The target is an RNA-binding S4 domain-containing protein from the DPANN group.

Target sequence: MKARVQKIISNAGYCSRRKAEELILQGLVKVDGKAIKLGDKAEPEKDDITINGLEIKIEKRIYILFNKPAGYITTLNDPLKRKTIFDVIDIKEHIFPVGRLDRDTSGLLILTNDGDFANKIMHPRYEIEKIYRVRIDHELKESDIKKLENGVIVDDKKTWPARISEIKPDIFDITIHEGRNRIVRKMMSALGYNVLSLERIAIEDIKINGLAPGHYRNLTSSEINKLLTKNNKFTE

Starting nanobody, numbered sequentially along the chain: EVQLVESGGGLVQAGGSLRLSCVASGITFDSYAMAWYRQPPGNERDWVATIIDGFTSYADSVKGRFTVSRDNAKNTLYLQMNSLEPEDTATYYCWDYEREIWGQGTLVTVSS

Predicted complex (target, then binder):
């Protein structure tokens, strides 16, 4: 929680870290009304930081897990005023969804105000796995399971190998780490299946269990750390 | 086929400014989330800035100096870079999260 004041100022978007250091050296930066020295630390959520008498606004980081109902679009603003996820989420802080789920897709969606975190979840280089429960219009053939596991051509690119589990005649779970638009629906369509429902039931080890549709909770520190640690191990 | 093409790079003195553009071709520019990355010589691509819908966020090293924006009518993503430092020297790339495509890059060199 404590950080060097020049970093706090830079993270708040006021100026560069170097410029913040200059302001500190000039005696223009105060914490709780007292001028500070370069290298001094503060708690951005508790301490009052001013530059030349002007208060620096510090926003707390928010990480929530939402169970998106089908029928809601994933957007901050819709010019056509359709139902959006923000019609259900009652949080006053400015947050954005990490990726999108199609209007007719339900399940887990992370929302945050942390852009670096969001980038680490969304970019495919970090291989964050997502598990979807898929209901299709006819029984999944064993040969098609093998095709999914080897990769399917979608939009002229072969998909990464998927994992298929929990197979029943017209329902199965698929694990992927691709984030391309509508990727599960396009994979199934390429194999001749219509997707009747699609639900994201897990993001890595974070499961949908116990979270009702339209409800949300905070991610735990452990969940956040596990997602960020996955990114570090990917490059090894 | 969709392509992203960056432009606006060049040589600039420390303290100067540049504005980079990333133009999408072959599609209407309606991507939900876009980003700028940079690759310093001999290093990996580092995240610079992200714009999601209307929400912007920045790497610590560029906060207060760089601004990301977009004009959907012109199919263009922008990066305004002010108070440039030699450490900002890199090839800058735009990224479309939903299509998972990169641009070809534009080189920015900041001289001391």
């Amino acid at each position: 929680m404590k950080a060097r004041v020049q970093k706090i100022i830079s993270n708040a978007g006021y100026c560069s870290r170097r410029k913040a250091e200059e302001l500190i050296l000039q005696g223009l930066v105060k914490v709780d009304g007292k001028a500070i020295k370069l290298g001094d630390k503060a708690e951005p959520e508790k301490d009052d930081i001013t530059i030349n008498g002007l208060e620096i606004k510090i926003e707390k980081r928010i990480y929530i897990l939402f169970n998106k109902p089908a029928g809601y679009i994933t957007t901050l603003n819709d010019p056509l005023k359709r139902k959006t996820i923000f019609d259900v989420i009652d949080i006053k802080e400015h947050i954005f969804p990490v990726g999108r789920l199609d209007r007719d897709t339900s399940g887990l969606l992370i929302l945050t105000n942390d852009g670096d975190f969001a980038n680490k979840i969304m970019h495919p280089r970090y291989e964050i796995e997502k598990i979807y429960r898929v209901r299709i219009d006819h029984e999944l053939k064993e040969s098609d399971i093998k095709k999914l596991e080897n990769g399917v051509i979608v939009d002229d690119k072969k998909t990464w190998p998927a994992r298929i589990s929990e197979i029943k005649p017209d329902i199965f779970d698929i694990t992927i780490h691709e984030g391309r638009n509508r990727i599960v629906r396009k994979m199934m369509s390429a194999l001749g299946y219509n997707v009747l429902s699609l639900e994201r039931i897990a993001i890595e080890d974070i499961k949908i269990n116990g979270l009702a549709p339209g409800h949300y909770r905070n991610l735990t520190s452990s969940e956040i750390n596990k997602l960020l640690t996955k990114n570090n191990k990917f490059t090894e | 086929e969709v392509q992203l093409v960056e432009s606006g790079g060049g040589l600039v003195q420390a303290g100067g400014s540049l504005r980079l553009s990333c133009v999408a071709s072959g599609i209407t520019f309606d991507s939900y989330a876009m980003a700028w990355y940079r690759q310093p010589p001999g290093n990996e691509r580092d995240w610079v800035a992200t714009i999601i819908d209307g929400f912007t966020s920045y790497a610590d090293s560029v906060k207060g100096r760089f601004t990301v924006s977009r004009d959907n009518a012109k199919n263009t993503l922008y990066l305004q870079m002010n108070s440039l430092e030699p450490e900002d020297t890199a090839t800058y790339y735009c990224w479309d999260y939903e299509r998972e495509i990169w641009g070809q890059g534009t080189l920015v060199t900041v001289s001391s």

All structures and effects on binding here are computed predictions, not measurements.

## Tyr32Trp/Trp95Asn

True or false: Tyr32Trp/Trp95Asn would bind the target better than its parent, the starting nanobody.

Prediction: False, it would underperform. In CDR1, Trp32 adds packing against target Thr74 and Thr75 but loses tyrosine's hydrogen bond to the target's Pro97 backbone. In CDR3, Trp95 lies against target His123 and Pro124, whereas Asn95 offers just a hydrogen bond to His123. Losing that ring may be the cost, though this mutant cannot separate the swaps.

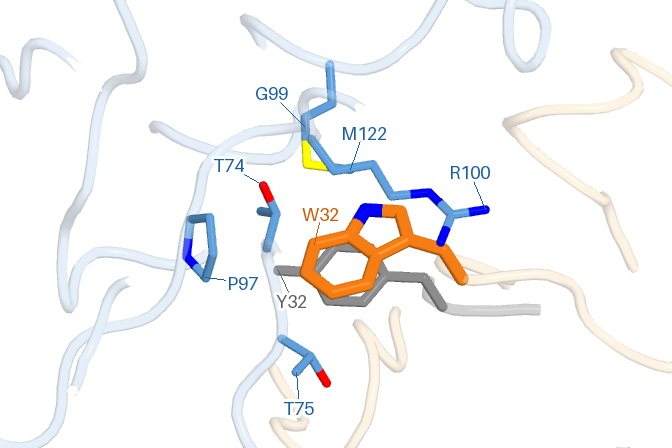
Tyr32Trp, old side chain gray and new orange, with target residues including Thr74, Pro97 and Arg100 in blue. Only one of the repeated predictions is pictured each time, with dashes for its possible hydrogen bonds; some don't hold up in repeat predictions, and the text doesn't count them.

## Tyr97Phe

Would Tyr97Phe bind better or worse than the parent?

Prediction: Better. Removing the hydroxyl in CDR3 gives up a hydrogen bond to target Asn119, but the ring stays on target Met122 and now also meets His123. Nonpolar packing appears to be worth more here than that bond. This mutant becomes the parent.

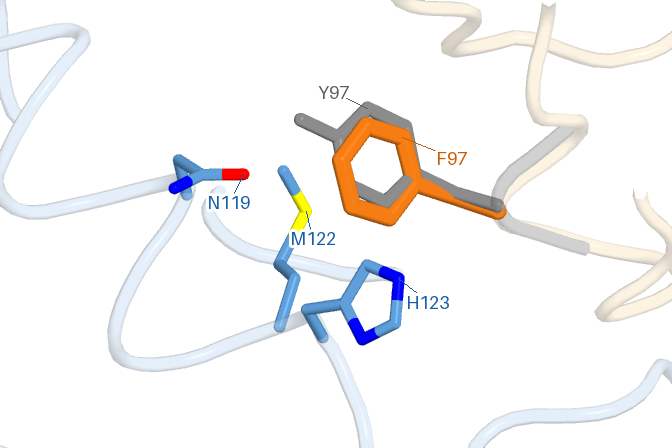
Tyr97Phe with target Asn119, Met122 and His123.

## Asp53Ile/Ser57Arg

Does Asp53Ile/Ser57Arg hold the target more tightly?

Prediction: Seemingly not; its grip loosens greatly. In the parent's CDR2, Asp53 hydrogen-bonds to the backbone of target Leu76, and Ser57 grazes target Gly115. Isoleucine cannot make that side-chain bond, and arginine may be too bulky, but the mutant cannot be placed reliably, so both explanations are guesses.

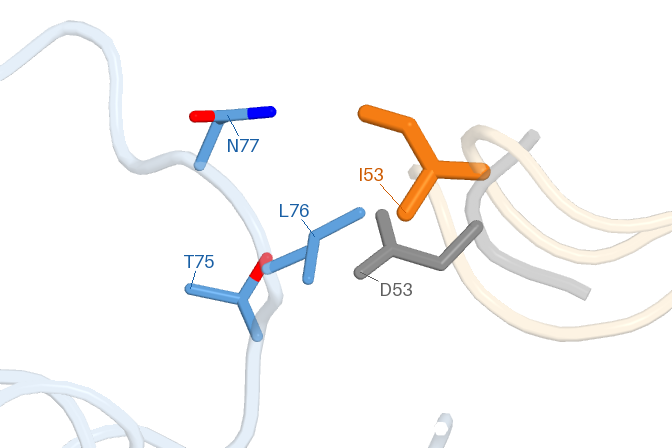
Asp53Ile laid onto the parent's pose, beside target Thr75, Leu76 and Asn77.

## Glu100Thr

True or false: Glu100Thr would outperform the parent in binding.

Prediction: False, it would fall far short. Glu100 in CDR3 rests against target Pro124 and hydrogen-bonds to the backbone of target Gly179 and Arg180. Threonine, probably too short to reach them, only brushes target Lys157. Contacts elsewhere also vanish, including a salt bridge from binder Glu85 to target Arg18.

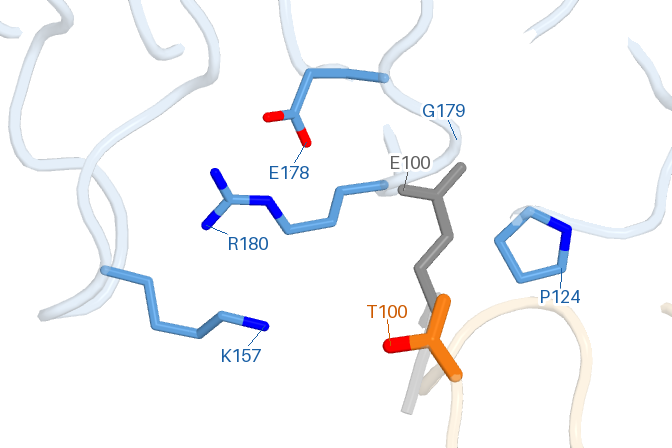
Glu100Thr with target Pro124, Lys157, Gly179 and Arg180.

## Trp95Phe/Arg99Lys

Would Trp95Phe/Arg99Lys improve or weaken binding?

Prediction: It would weaken it. Phe95 still meets target His123 and Pro124, and Lys99, like the arginine, hardly reaches the target. The losses lie elsewhere, including a backbone hydrogen bond from binder Arg45 to target Arg125. A smaller ring may seat the binder differently, but neither swap can be blamed individually.

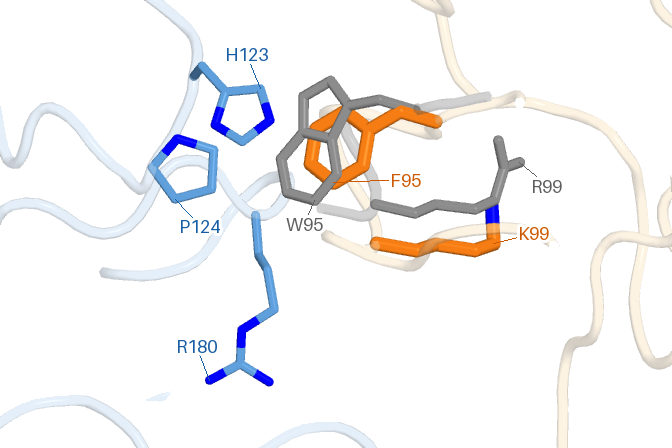
Trp95Phe/Arg99Lys with target His123, Pro124 and Arg180.

## Ile52Leu/Glu98Asp

Does Ile52Leu/Glu98Asp grip the target more firmly?

Prediction: Seemingly yes. Leu52 in CDR2 stays on target Met122 while trading Phe96 for Pro97. Asp98 in CDR3 preserves the salt bridge to target Arg100 and the backbone hydrogen bond with target Asn181, and now also packs against Asn181. Either reshaped side chain could improve the fit. Both swaps join Phe97 in the parent.

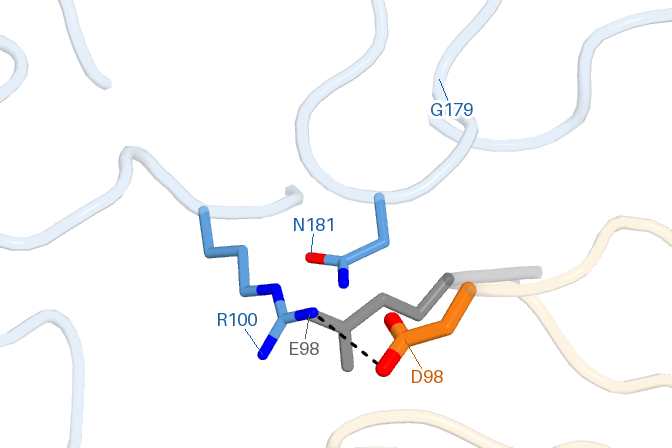
Glu98Asp with target Arg100, Gly179 and Asn181.

## Tyr32Phe

True or false: Tyr32Phe would bind better than the parent.

Prediction: False, the two would tie. In this parent, Tyr32 packs only against target Arg100. Phenylalanine keeps that contact and adds target Gly99, without clear benefit. The hydroxyl seems dispensable, and the parent stays.

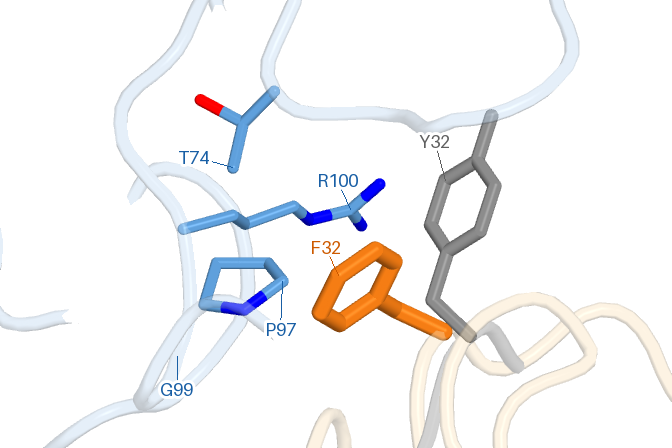
Tyr32Phe with target Thr74, Pro97, Gly99 and Arg100.

## Tyr32Phe/Arg99Tyr

Would Tyr32Phe/Arg99Tyr bind better or worse than the parent?

Prediction: Neither; about the same. Phe32 now reaches target Thr74 and Pro97 as well as Gly99 and Arg100, so extra contacts need not bring a gain. Tyr99, like the arginine, only skims target Lys157 and Arg180, suggesting that this side chain contributes little. Neither swap is kept.

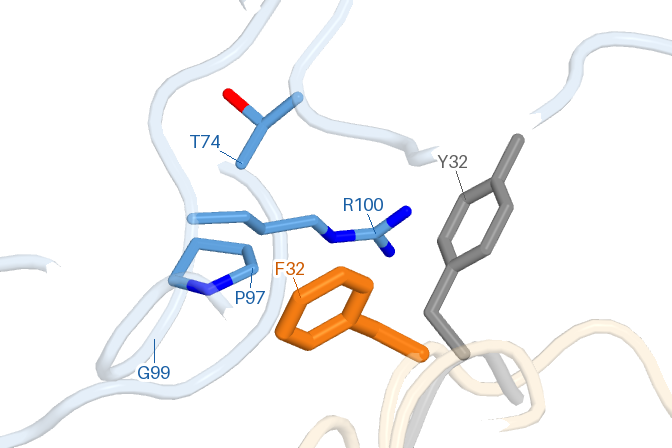
Tyr32Phe in the double mutant, with target Thr74, Pro97, Gly99 and Arg100.

## Tyr32Trp

Does Tyr32Trp on its own tighten the parent's hold?

Prediction: Seemingly yes. Where tyrosine meets only target Arg100, tryptophan also covers Pro97 and Gly99 and hydrogen-bonds to the backbone of target Thr74. A broad ring carrying a hydrogen-bond donor appears to suit these loops. This points to Trp95Asn as the first mutant's likely problem, although the parent has changed since. Trp32 is carried forward.

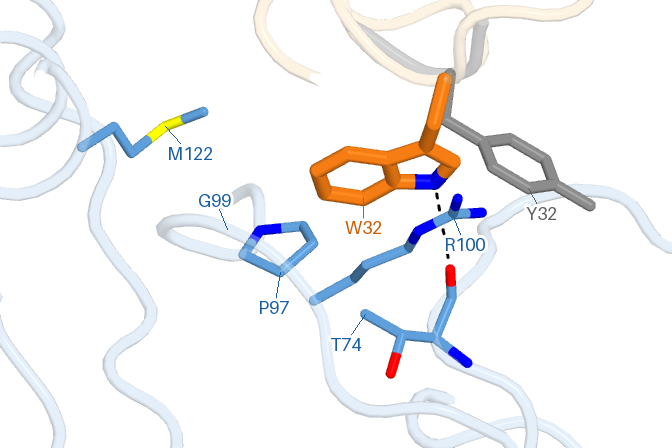
Tyr32Trp with target Thr74, Pro97, Gly99, Arg100 and Met122.

## Asp98Glu

True or false: Asp98Glu would outperform the parent in binding.

Prediction: False, it would underperform. Glutamate makes the same contacts with target Arg100 and Asn181, but binder Trp32 loses its bond to target Thr74 and its packing on Pro97, picking up Met122 instead. The longer acid may nudge the neighboring loop out of place. This reversal shows that the predictions favor Asp98 in its own right.

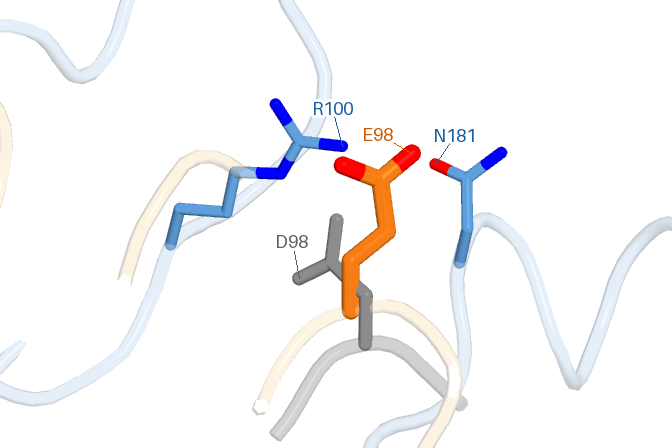
Asp98Glu with target Arg100 and Asn181.

## Glu100Gln

Would Glu100Gln bind better or worse than the parent?

Prediction: Worse. Glutamine removes a negative charge near target Glu178 and still packs against target Pro124, Gly179 and Arg180. However, the hydrogen bonds to the Gly179 and Arg180 backbone disappear, as does the backbone bond between binder Asp98 and target Asn181. A carboxylate's ability to accept bonds from backbone NH groups probably outweighs the nearby repulsion.

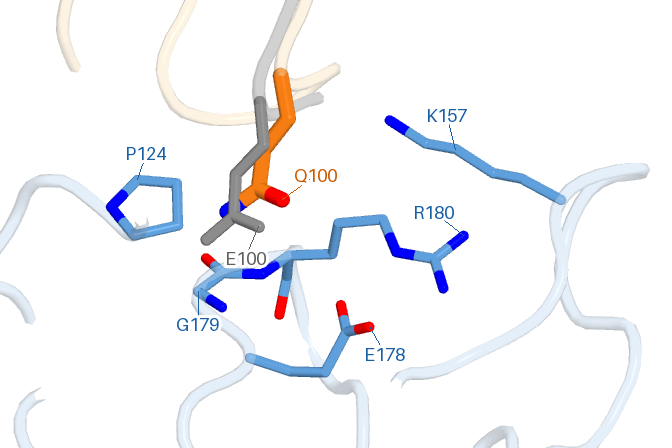
Glu100Gln with target Pro124, Glu178, Gly179 and Arg180.

## Trp32Ile

Does Trp32Ile hold the target more tightly?

Prediction: Seemingly not; its grip loosens. Isoleucine retains packing on target Arg100 but loses Pro97, Gly99 and the hydrogen bond to Thr74. A small branched side chain with no donor apparently cannot stand in for the flat indole ring.

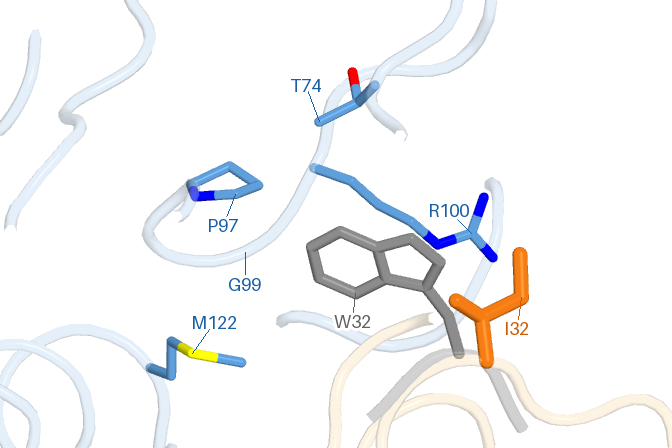
Trp32Ile with target Thr74, Pro97, Gly99 and Arg100.

## Ala33Glu

True or false: Ala33Glu would bind better than the parent.

Prediction: False, it would do far worse. Ala33 in CDR1 lightly touches target Met122. Glutamate would plausibly force bulk and charge into a tight, nonpolar space, though the mutant's position on the target is too uncertain to confirm this.

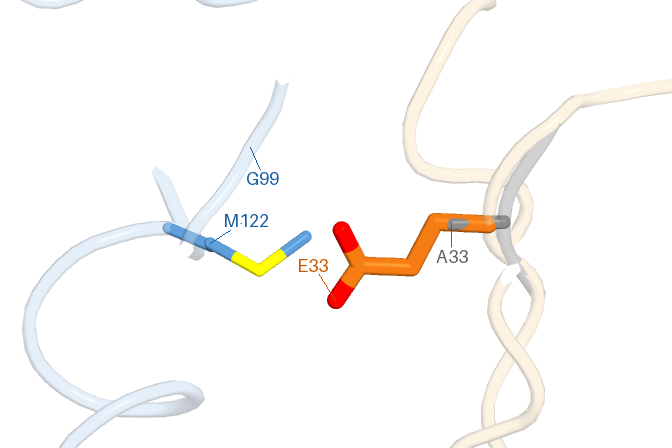
Ala33Glu laid onto the parent's pose, beside target Gly99 and Met122.

## Asp98Asn/Arg99Pro

Would Asp98Asn/Arg99Pro bind better or worse than the parent?

Prediction: Far worse, and no dependable model of the complex emerges. Asn98 lacks the charge that pairs Asp98 with target Arg100. Binder Arg99 makes little contact, but proline there restricts the backbone and could distort CDR3. Either swap, or both, may be responsible.

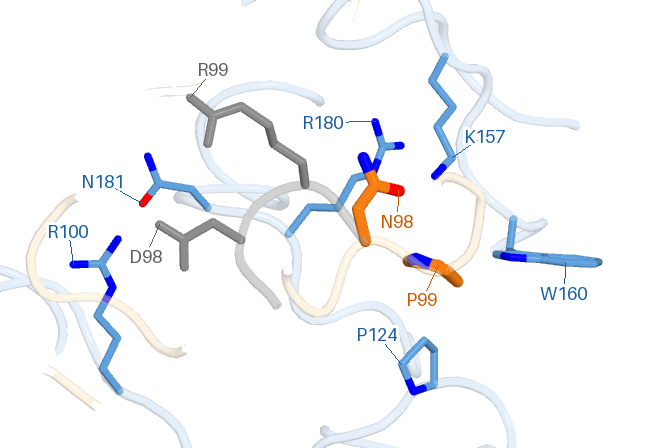
Asp98Asn/Arg99Pro laid onto the parent's pose, with target residues including Arg100, Arg180 and Asn181.

## What this target wants

The best design carries Tyr32Trp/Ile52Leu/Tyr97Phe/Glu98Asp. Its interface is confidently modelled, and it is predicted to bind far better than the starting nanobody.

Final sequence: EVQLVESGGGLVQAGGSLRLSCVASGITFDSWAMAWYRQPPGNERDWVATILDGFTSYADSVKGRFTVSRDNAKNTLYLQMNSLEPEDTATYYCWDFDREIWGQGTLVTVSS

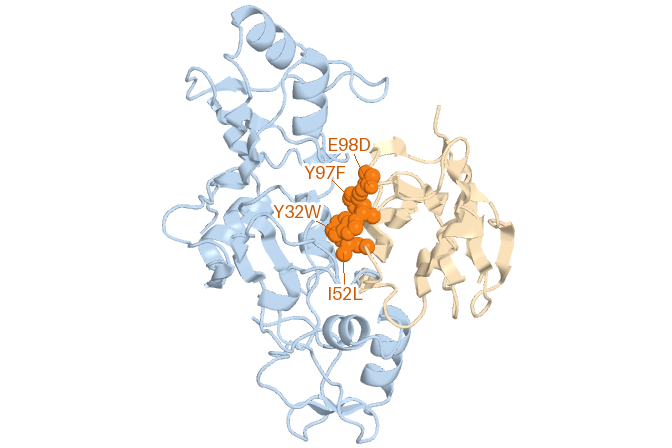
The final complex, target pale blue and binder pale orange, with side chains that differ from the start as orange spheres.

The predictions favor aromatic side chains at three binder positions: Trp32 to span target Pro97, Gly99 and Arg100 and bond to Thr74; Phe97 against target Met122 and His123; and probably Trp95 against target His123 and Pro124. They also favor two CDR3 acids: the short Asp98 for target Arg100, and the longer Glu100 for the target backbone at Gly179 and Arg180.

In CDR2, Leu52 and Phe55 cover target Phe96 and Pro97, while Asp53 bonds to target Thr75 and Leu76. Framework Tyr37 and Trp47 meet the target helix around Asn119. These contacts look worth preserving, though none is tested alone.

Binder position 99 appears tolerant, at least of tyrosine. The predictions argue against isoleucine at 32, glutamate at 33 or 98, and neutral replacements for Glu100. Paired swaps suggest, less certainly, avoiding a smaller residue at 95, isoleucine at 53, arginine at 57, loss of charge at 98 and proline at 99.